A minibinder for an Actinoplanes GAF domain, edit by edit

The surface this binder covered, on a GAF domain-containing protein from Actinoplanes, was a mix of helices, strands and loops. Much of it was nonpolar, with charged side chains scattered around and between the greasy patches.

Target sequence: MMLLEERPRVAFAPHDRLLDVARLGLDHEEPRPYLQDIVDQLAGRLGAPFALIDVLLDGAQVFLAGHGPLPPWIAEAGGTPIEWAFCRPFLTVRQPRIVRDLSEDPMWRDTRLVKVEGARAYIGVPLISHRGHVIGGLCAVDVVPRDFPAEAIAMMESLATEVIDRIESRVAAGG

Starting binder, 70 residues: MFEDLRDFARSMLREFRKFFRSSDSSDSEDFARVLSFYIFVLRKLLKFAPLDDIEIDFEELIESIRRRRR

The predicted pose of the binder on its target:
Amino acid sequence: MMLLEERPRVAFAPHDRLLDVARLGLDHEEPRPYLQDIVDQLAGRLGAPFALIDVLLDGAQVFLAGHGPLPPWIAEAGGTPIEWAFCRPFLTVRQPRIVRDLSEDPMWRDTRLVKVEGARAYIGVPLISHRGHVIGGLCAVDVVPRDFPAEAIAMMESLATEVIDRIESRVAAGG
Amino acid sequence: MFEDLRDFARSMLREFRKFFRSSDSSDSEDFARVLSFYIFVLRKLLKFAPLDDIEIDFEELIESIRRRRR
Repeated sequence: MMLLEERPRVAFAPHDRLLDVARLGLDHEEPRPYLQDIVDQLAGRLGAPFALIDVLLDGAQVFLAGHGPLPPWIAEAGGTPIEWAFCRPFLTVRQPRIVRDLSEDPMWRDTRLVKVEGARAYIGVPLISHRGHVIGGLCAVDVVPRDFPAEAIAMMESLATEVIDRIESRVAAGG
Repeated sequence: MFEDLRDFARSMLREFRKFFRSSDSSDSEDFARVLSFYIFVLRKLLKFAPLDDIEIDFEELIESIRRRRR
């Protein structure tokens, strides 16, 4: 079996998704209170110390909003290699993900976010643009292993729709 | 302490240069937006994790991208 040359890959896929991400106008350092409300609400509802909204370029994740005492380098760097992005699997399987302990997963356990910053539990849903592309994720993270409830997925999908609607409405308003 | 972030910045710079040279030199607004997003990421990364042997004039790059849109 050939190793997936006909399947979309972030590094070698057509530019359609990246063009859609860029269309959303997220490339300035404006404060994003319209997204901050959502991550604060998610963290509160789940009792999680962290909640994040990110978008995915071809080689990077870029943080748009975050709740919690984030490491200073996250605030200053604003992004990571895409290999560290827990929402990266949404680019191939656009289904919600719940992980009790990221440190048990070979994909994540050696990343700085897990080894150094102590990320352990994860619950996330994809952000899907009005054009139908996965552009990133909405998630909550805990620093101890934890069974996030599957019942929270419906609420998170509603918040993810709201994230996208708020982003897209700003493009329509004058973009 | 943040050598992996410096490696990340080098990788993003290589991708930006490759994309910049390989974009069809088109005056497509979409490609200009992609390049602007890469500059946004690079500016933040290099502010936090500067590369000692590389200086980037972001104002000149932004102006160059604007000229492509005309």

Two binder helices made the initial contacts. The first lay against the target's A60, G79 to P81, W73 and W84, while the second ran from L18, L19 and A22 past L57 to E76 and A77.

All structures here were computed, and every change in binding reflects a model's assessment of the interface, not a measurement. A script chose each edit and applied it to the current lead, initially the starting binder.

Step 1. R33->E reversed the charge of a second-helix residue that rested on the target's A22. The edit was predicted to be harmless, with no real gain, and was not kept. Glutamate still touched A22, and binder S36 picked up a hydrogen bond to target D27. The A22 contact probably needed only the carbon stem that arginine and glutamate share.

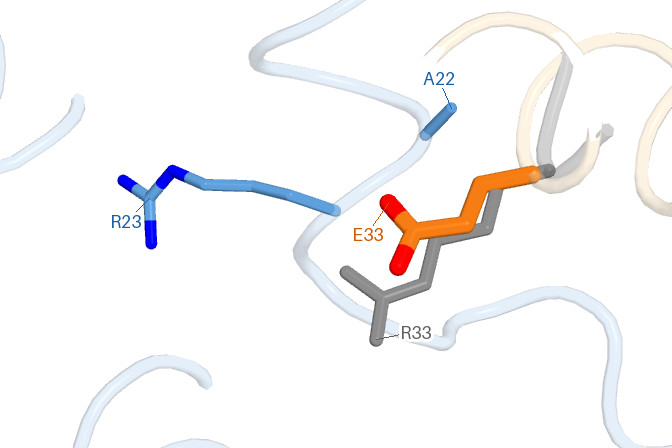
R33->E near target A22 and R23, with the old side chain in gray, the new one in orange and target residues in blue. These views use one predicted model apiece and draw its polar contacts as dashes; the discussion ignores those that don't recur across predictions.

Step 2. F37->Y added a hydroxyl to a second-helix ring nestled among the target's V21, L26, D27, V55 and L57. Predicted affinity decreased, so phenylalanine stayed. Tyrosine kept most of those neighbors but lost V55. A hydroxyl is costly to bury without a hydrogen-bond partner, which may explain its poor fit in this largely nonpolar pocket.

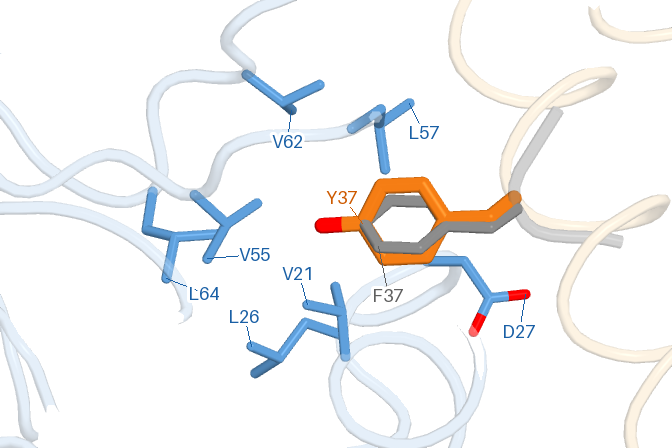
F37->Y among target V21, L26, D27, V55 and L57.

Step 3. D27->F replaced an acidic residue in a binder loop that had no steady contact with the target. This was predicted to be helpful, and the variant became the current lead. Phenylalanine made no steady contact either, but binder K18 and F19 now reached target F12, and F19 exchanged H15 for A13. The benefit was presumably indirect, perhaps through a change in how the loop positioned the first helix.

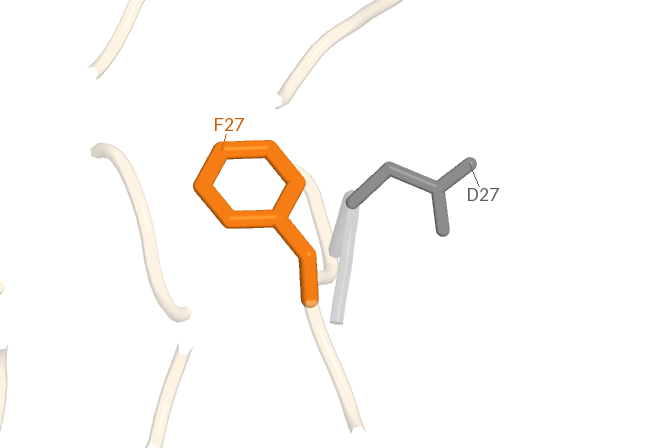
D27->F in the binder, with no target residue close enough to be drawn.

Step 4. Y38->Q put an amide in place of a second-helix ring that leaned on the target's L57. Predicted affinity fell, and the edit was dropped. Glutamine still touched L57 and hydrogen-bonded to the backbone of D58 and G59, but the binder shifted, pulling its F8 off target A60 and T80 and its M12 off A60. The new bonds apparently did not repay the disturbed packing.

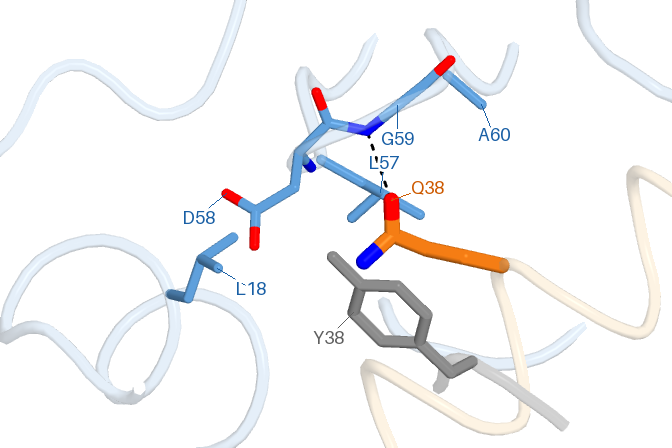
Y38->Q beside target L18, L57, D58 and G59.

Step 5. V34->I lengthened a second-helix side chain surrounded by the target's P14, L18, L19 and A22. The result was a large decrease in predicted affinity, and valine remained. Isoleucine held only L18 and L19, while binder K18 and F19 lost target F12. The site seemed so snug that one extra carbon pushed neighboring contacts apart.

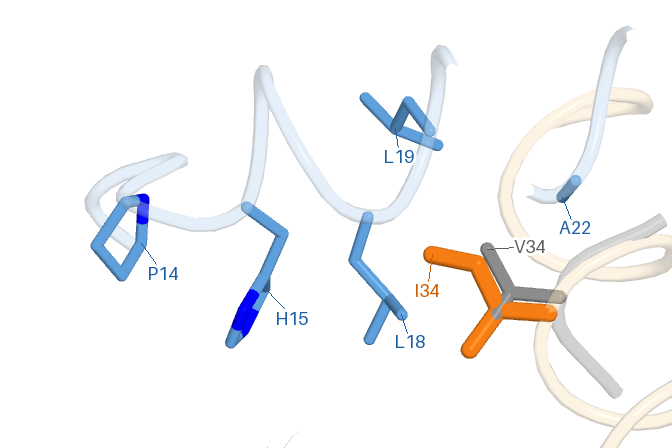
V34->I among target P14, L18, L19 and A22.

Step 6. S36->E introduced a negative charge on the second helix, where serine had only grazed the target's D27. Predicted affinity increased, making this the current lead. Glutamate sat close to D27, a pairing of like charges that would ordinarily repel, so the contacts did not explain the gain. Glutamate's greater preference for helices was one possible contributor.

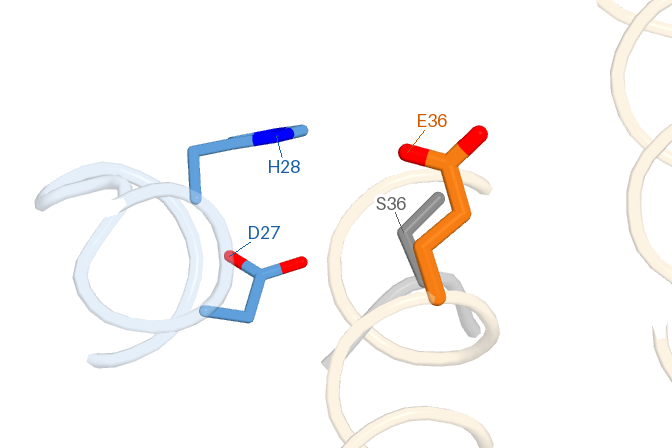
S36->E next to target D27 and H28.

Step 7. Y38->Q was applied to the new lead, in which the tyrosine lay against both L18 and L57 of the target. It was predicted to be very harmful and was discarded. Glutamine again bonded to the D58 and G59 backbone, but it lost L18, and the binder moved enough to separate its F8 from target A60, G79 and T80. The ring probably helped set the placement of both helices.

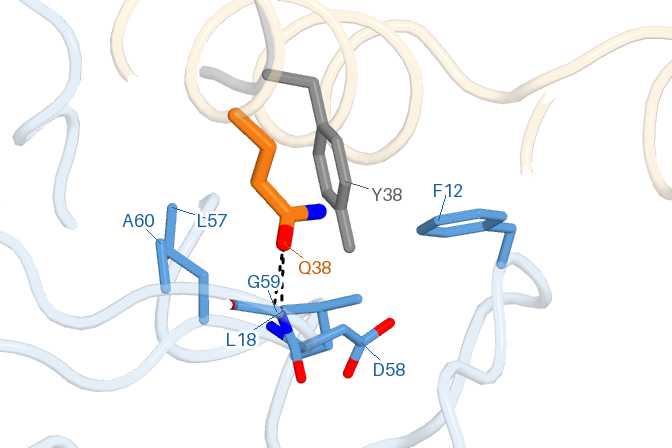
Y38->Q with target F12, L18, L57, D58 and G59.

Step 8. L5->I changed the branching of a first-helix side chain that touched the target's W73 and W84. The model predicted an increase in affinity, and this variant took over as the current lead. Isoleucine kept W84 and gave up W73, while binder L45 gained a contact with target A77. The different shape may have let the second helix settle more closely.

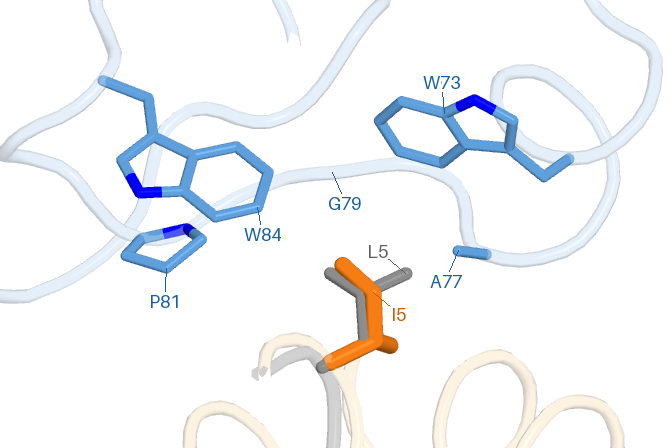
L5->I near target W73, P81 and W84.

Step 9. F19->Q removed a first-helix ring that sat against the target's F12, P14 and L18. The swap was predicted to be harmful and went no further. Glutamine only brushed F12, binder S22 lost that residue too, and the salt bridge from binder D24 to target R9 disappeared. A flexible, polar side chain was probably poor cover for this nonpolar patch.

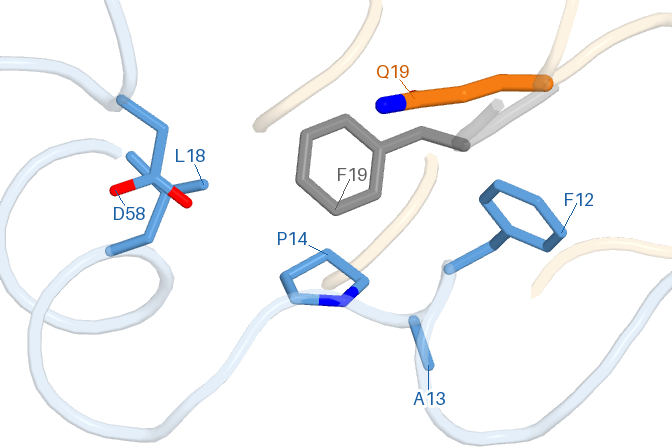
F19->Q facing target F12, P14 and L18.

Step 10. F8->H substituted a smaller, polar ring for the first-helix phenylalanine lying across the target's A60, G79, T80 and P81. Predicted affinity dropped sharply, leaving the current lead unchanged. Histidine hydrogen-bonded to the T80 backbone but lost G79, and binder D24 parted from target R9. This surface seemed to value broad nonpolar coverage over a hydrogen bond.

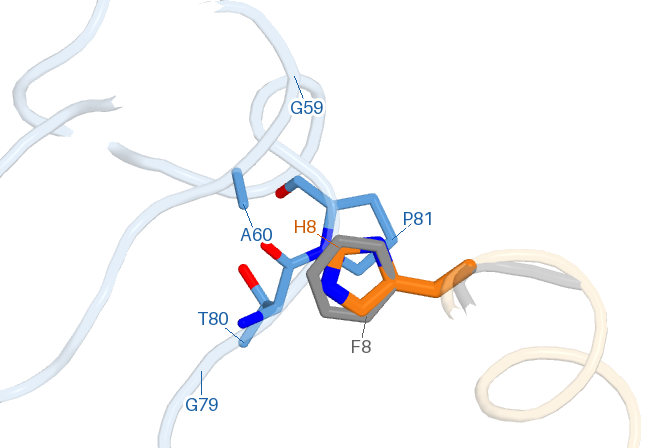
F8->H over target A60, G79, T80 and P81.

Step 11. K44->P placed proline in the second helix, where lysine formed a salt bridge with the target's E30. The predicted harm was large, and lysine was retained. Proline touched target A77, but the bridge was gone and the binder shifted, with its M1 losing target R112 and its F2 losing W73 and R112. Proline cannot donate a helical backbone hydrogen bond, so distortion may have mattered as much as the missing charge.

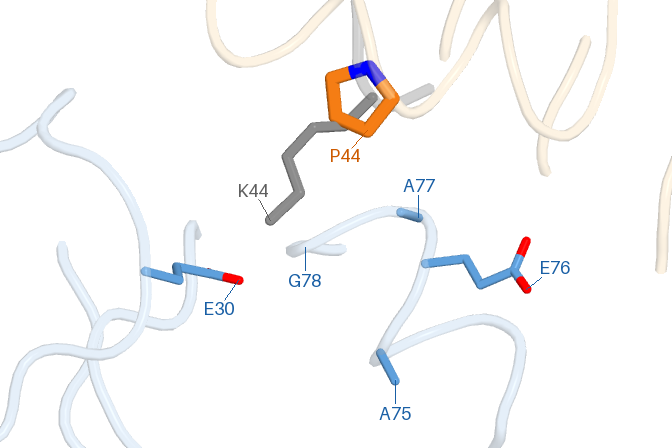
K44->P near target E30, E76 and A77.

Step 12. E15->R flipped the charge of a first-helix residue in glancing contact with the target's D58 and G59. Predicted affinity was essentially unchanged, so the current lead stood. Arginine lay against D58 and hydrogen-bonded to its backbone, as did binder Y38, while binder S22 lost target F12. The gains and losses may have canceled out.

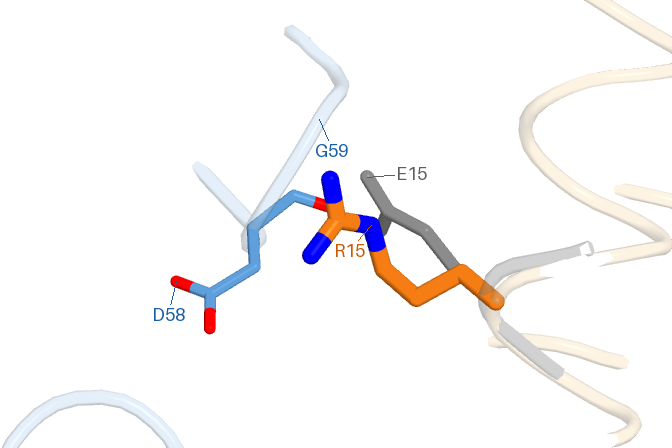
E15->R beside target D58 and G59.

Step 13. Y38->Q came up again, now with isoleucine at binder position 5 and the tyrosine still on target L18 and L57. Predicted affinity decreased steeply, and the edit was rejected. Glutamine made the same backbone bonds to D58 and G59, the binder slid, and its F8 left target A60, G79 and T80. Seeing this movement in three backgrounds strengthened the inference that tyrosine held the binder in position.

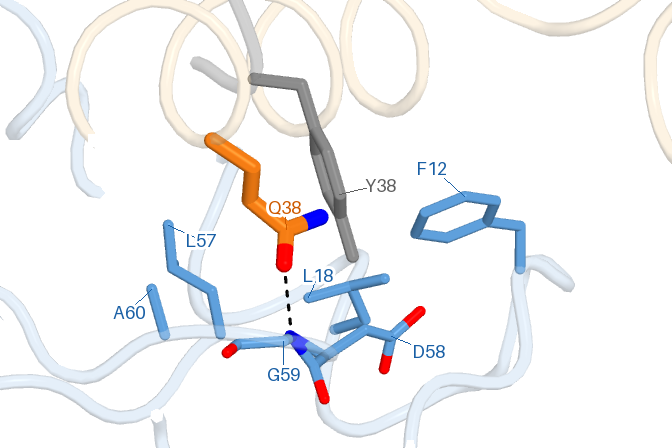
Y38->Q against target L18, L57, D58, G59 and A60.

Step 14. F40->Y added a hydroxyl to a second-helix ring resting on the target's D27 and E30. This was predicted to be harmless but no improvement, and was not carried forward. Tyrosine kept both contacts and hydrogen-bonded to target E30 and R32, although binder D24 lost its bridge to R9. Unlike at position 37, the hydroxyl found polar partners, which probably made it tolerable.

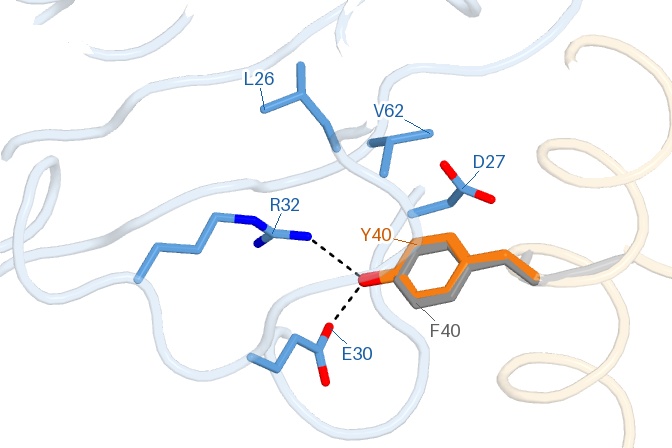
F40->Y near target D27, E30 and R32.

Step 15. F48->W enlarged a second-helix ring that contacted the target's W73, E76 and A77. The edit lowered predicted affinity and was set aside. Tryptophan hydrogen-bonded to E76, but both it and binder L45 lost A77, which binder K44 touched instead. The bulkier ring likely disrupted the close fit on this target helix.

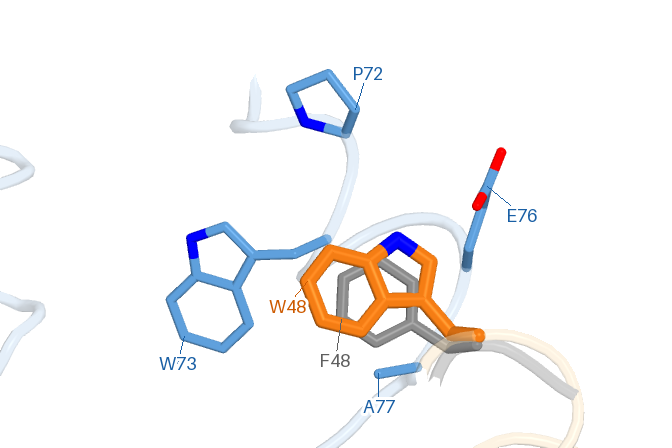
F48->W against target W73, E76 and A77.

Step 16. R17->H altered a first-helix residue with no lasting target contact. Predicted affinity stayed about level, and the current lead kept arginine. Histidine did not engage the target either, consistent with a position outside the interface.

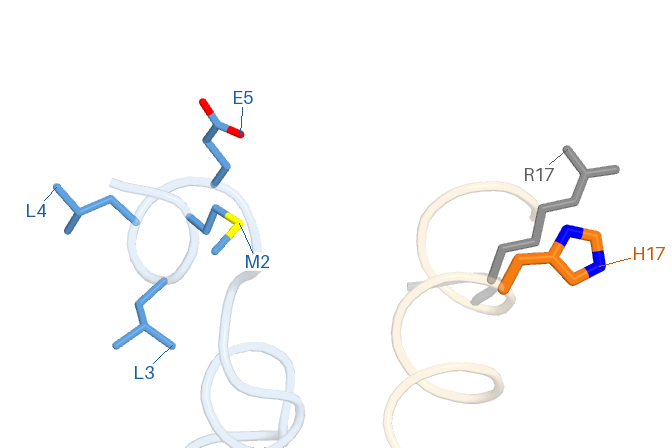
R17->H with target M2, L3, L4 and E5.

Step 17. F8->V put a small, branched side chain where the ring covered the target's A60, G79, T80 and P81. It was predicted to be harmful and was not adopted. Valine lost G79, and contacts rearranged elsewhere: binder L45 moved from target A77 to G79, M1 lost R112 and D24 lost R9. Together with the histidine result, this suggested that the position needed both size and nonpolar character.

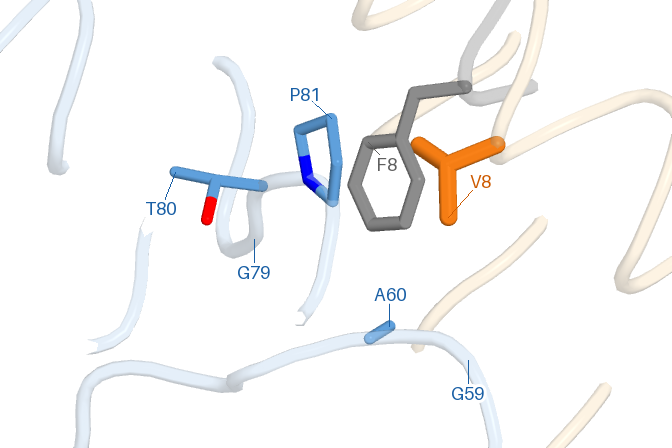
F8->V above target A60, G79, T80 and P81.

The best design was the lead from step 8, carrying D27->F/S36->E/L5->I. Its predicted affinity was far higher than the starting binder's, and its interface was modelled with confidence.

Final binder: MFEDIRDFARSMLREFRKFFRSSDSSFSEDFARVLEFYIFVLRKLLKFAPLDDIEIDFEELIESIRRRRR

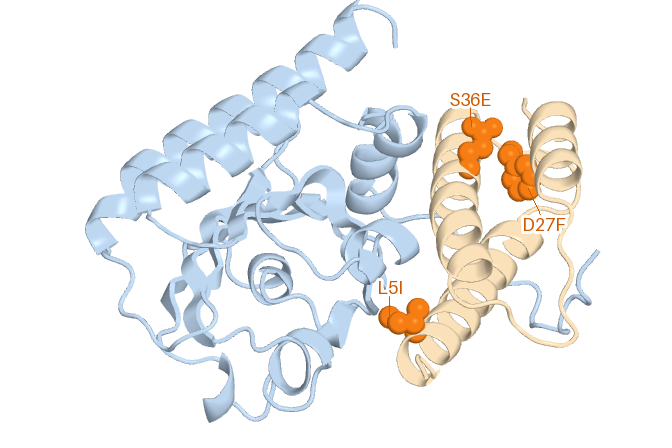
The final complex, with the target in pale blue, the binder in pale orange and the side chains that differ from the start as orange spheres.

For this target, the predictions favored closely fitted nonpolar side chains. On the binder's first helix, that meant phenylalanine at 8 across target A60 and G79 to P81, phenylalanine at 19 on F12, P14 and L18, and isoleucine at 5 against W84. On the second, it meant a compact valine at 34 by L18, L19 and A22, phenylalanine at 37 in the V21, L26 and L57 pocket, tyrosine at 38 on L18 and L57, and phenylalanine at 48 by W73 and A77.

Around that core, the best design paired binder D4 with target R112, D24 with R9 and K44 with E30. The predictions also preferred phenylalanine at binder 27 and glutamate at 36, though direct contacts explained neither. Binder positions 15, 17, 33 and 40 tolerated the one substitution tried at each.

The predictions argued against extra bulk at binder 34 or 48, a hydroxyl at 37, proline at 44, and smaller or more polar replacements for the rings at 8, 19 and 38. Wherever a new hydrogen bond came at the expense of that nonpolar packing, predicted affinity decreased.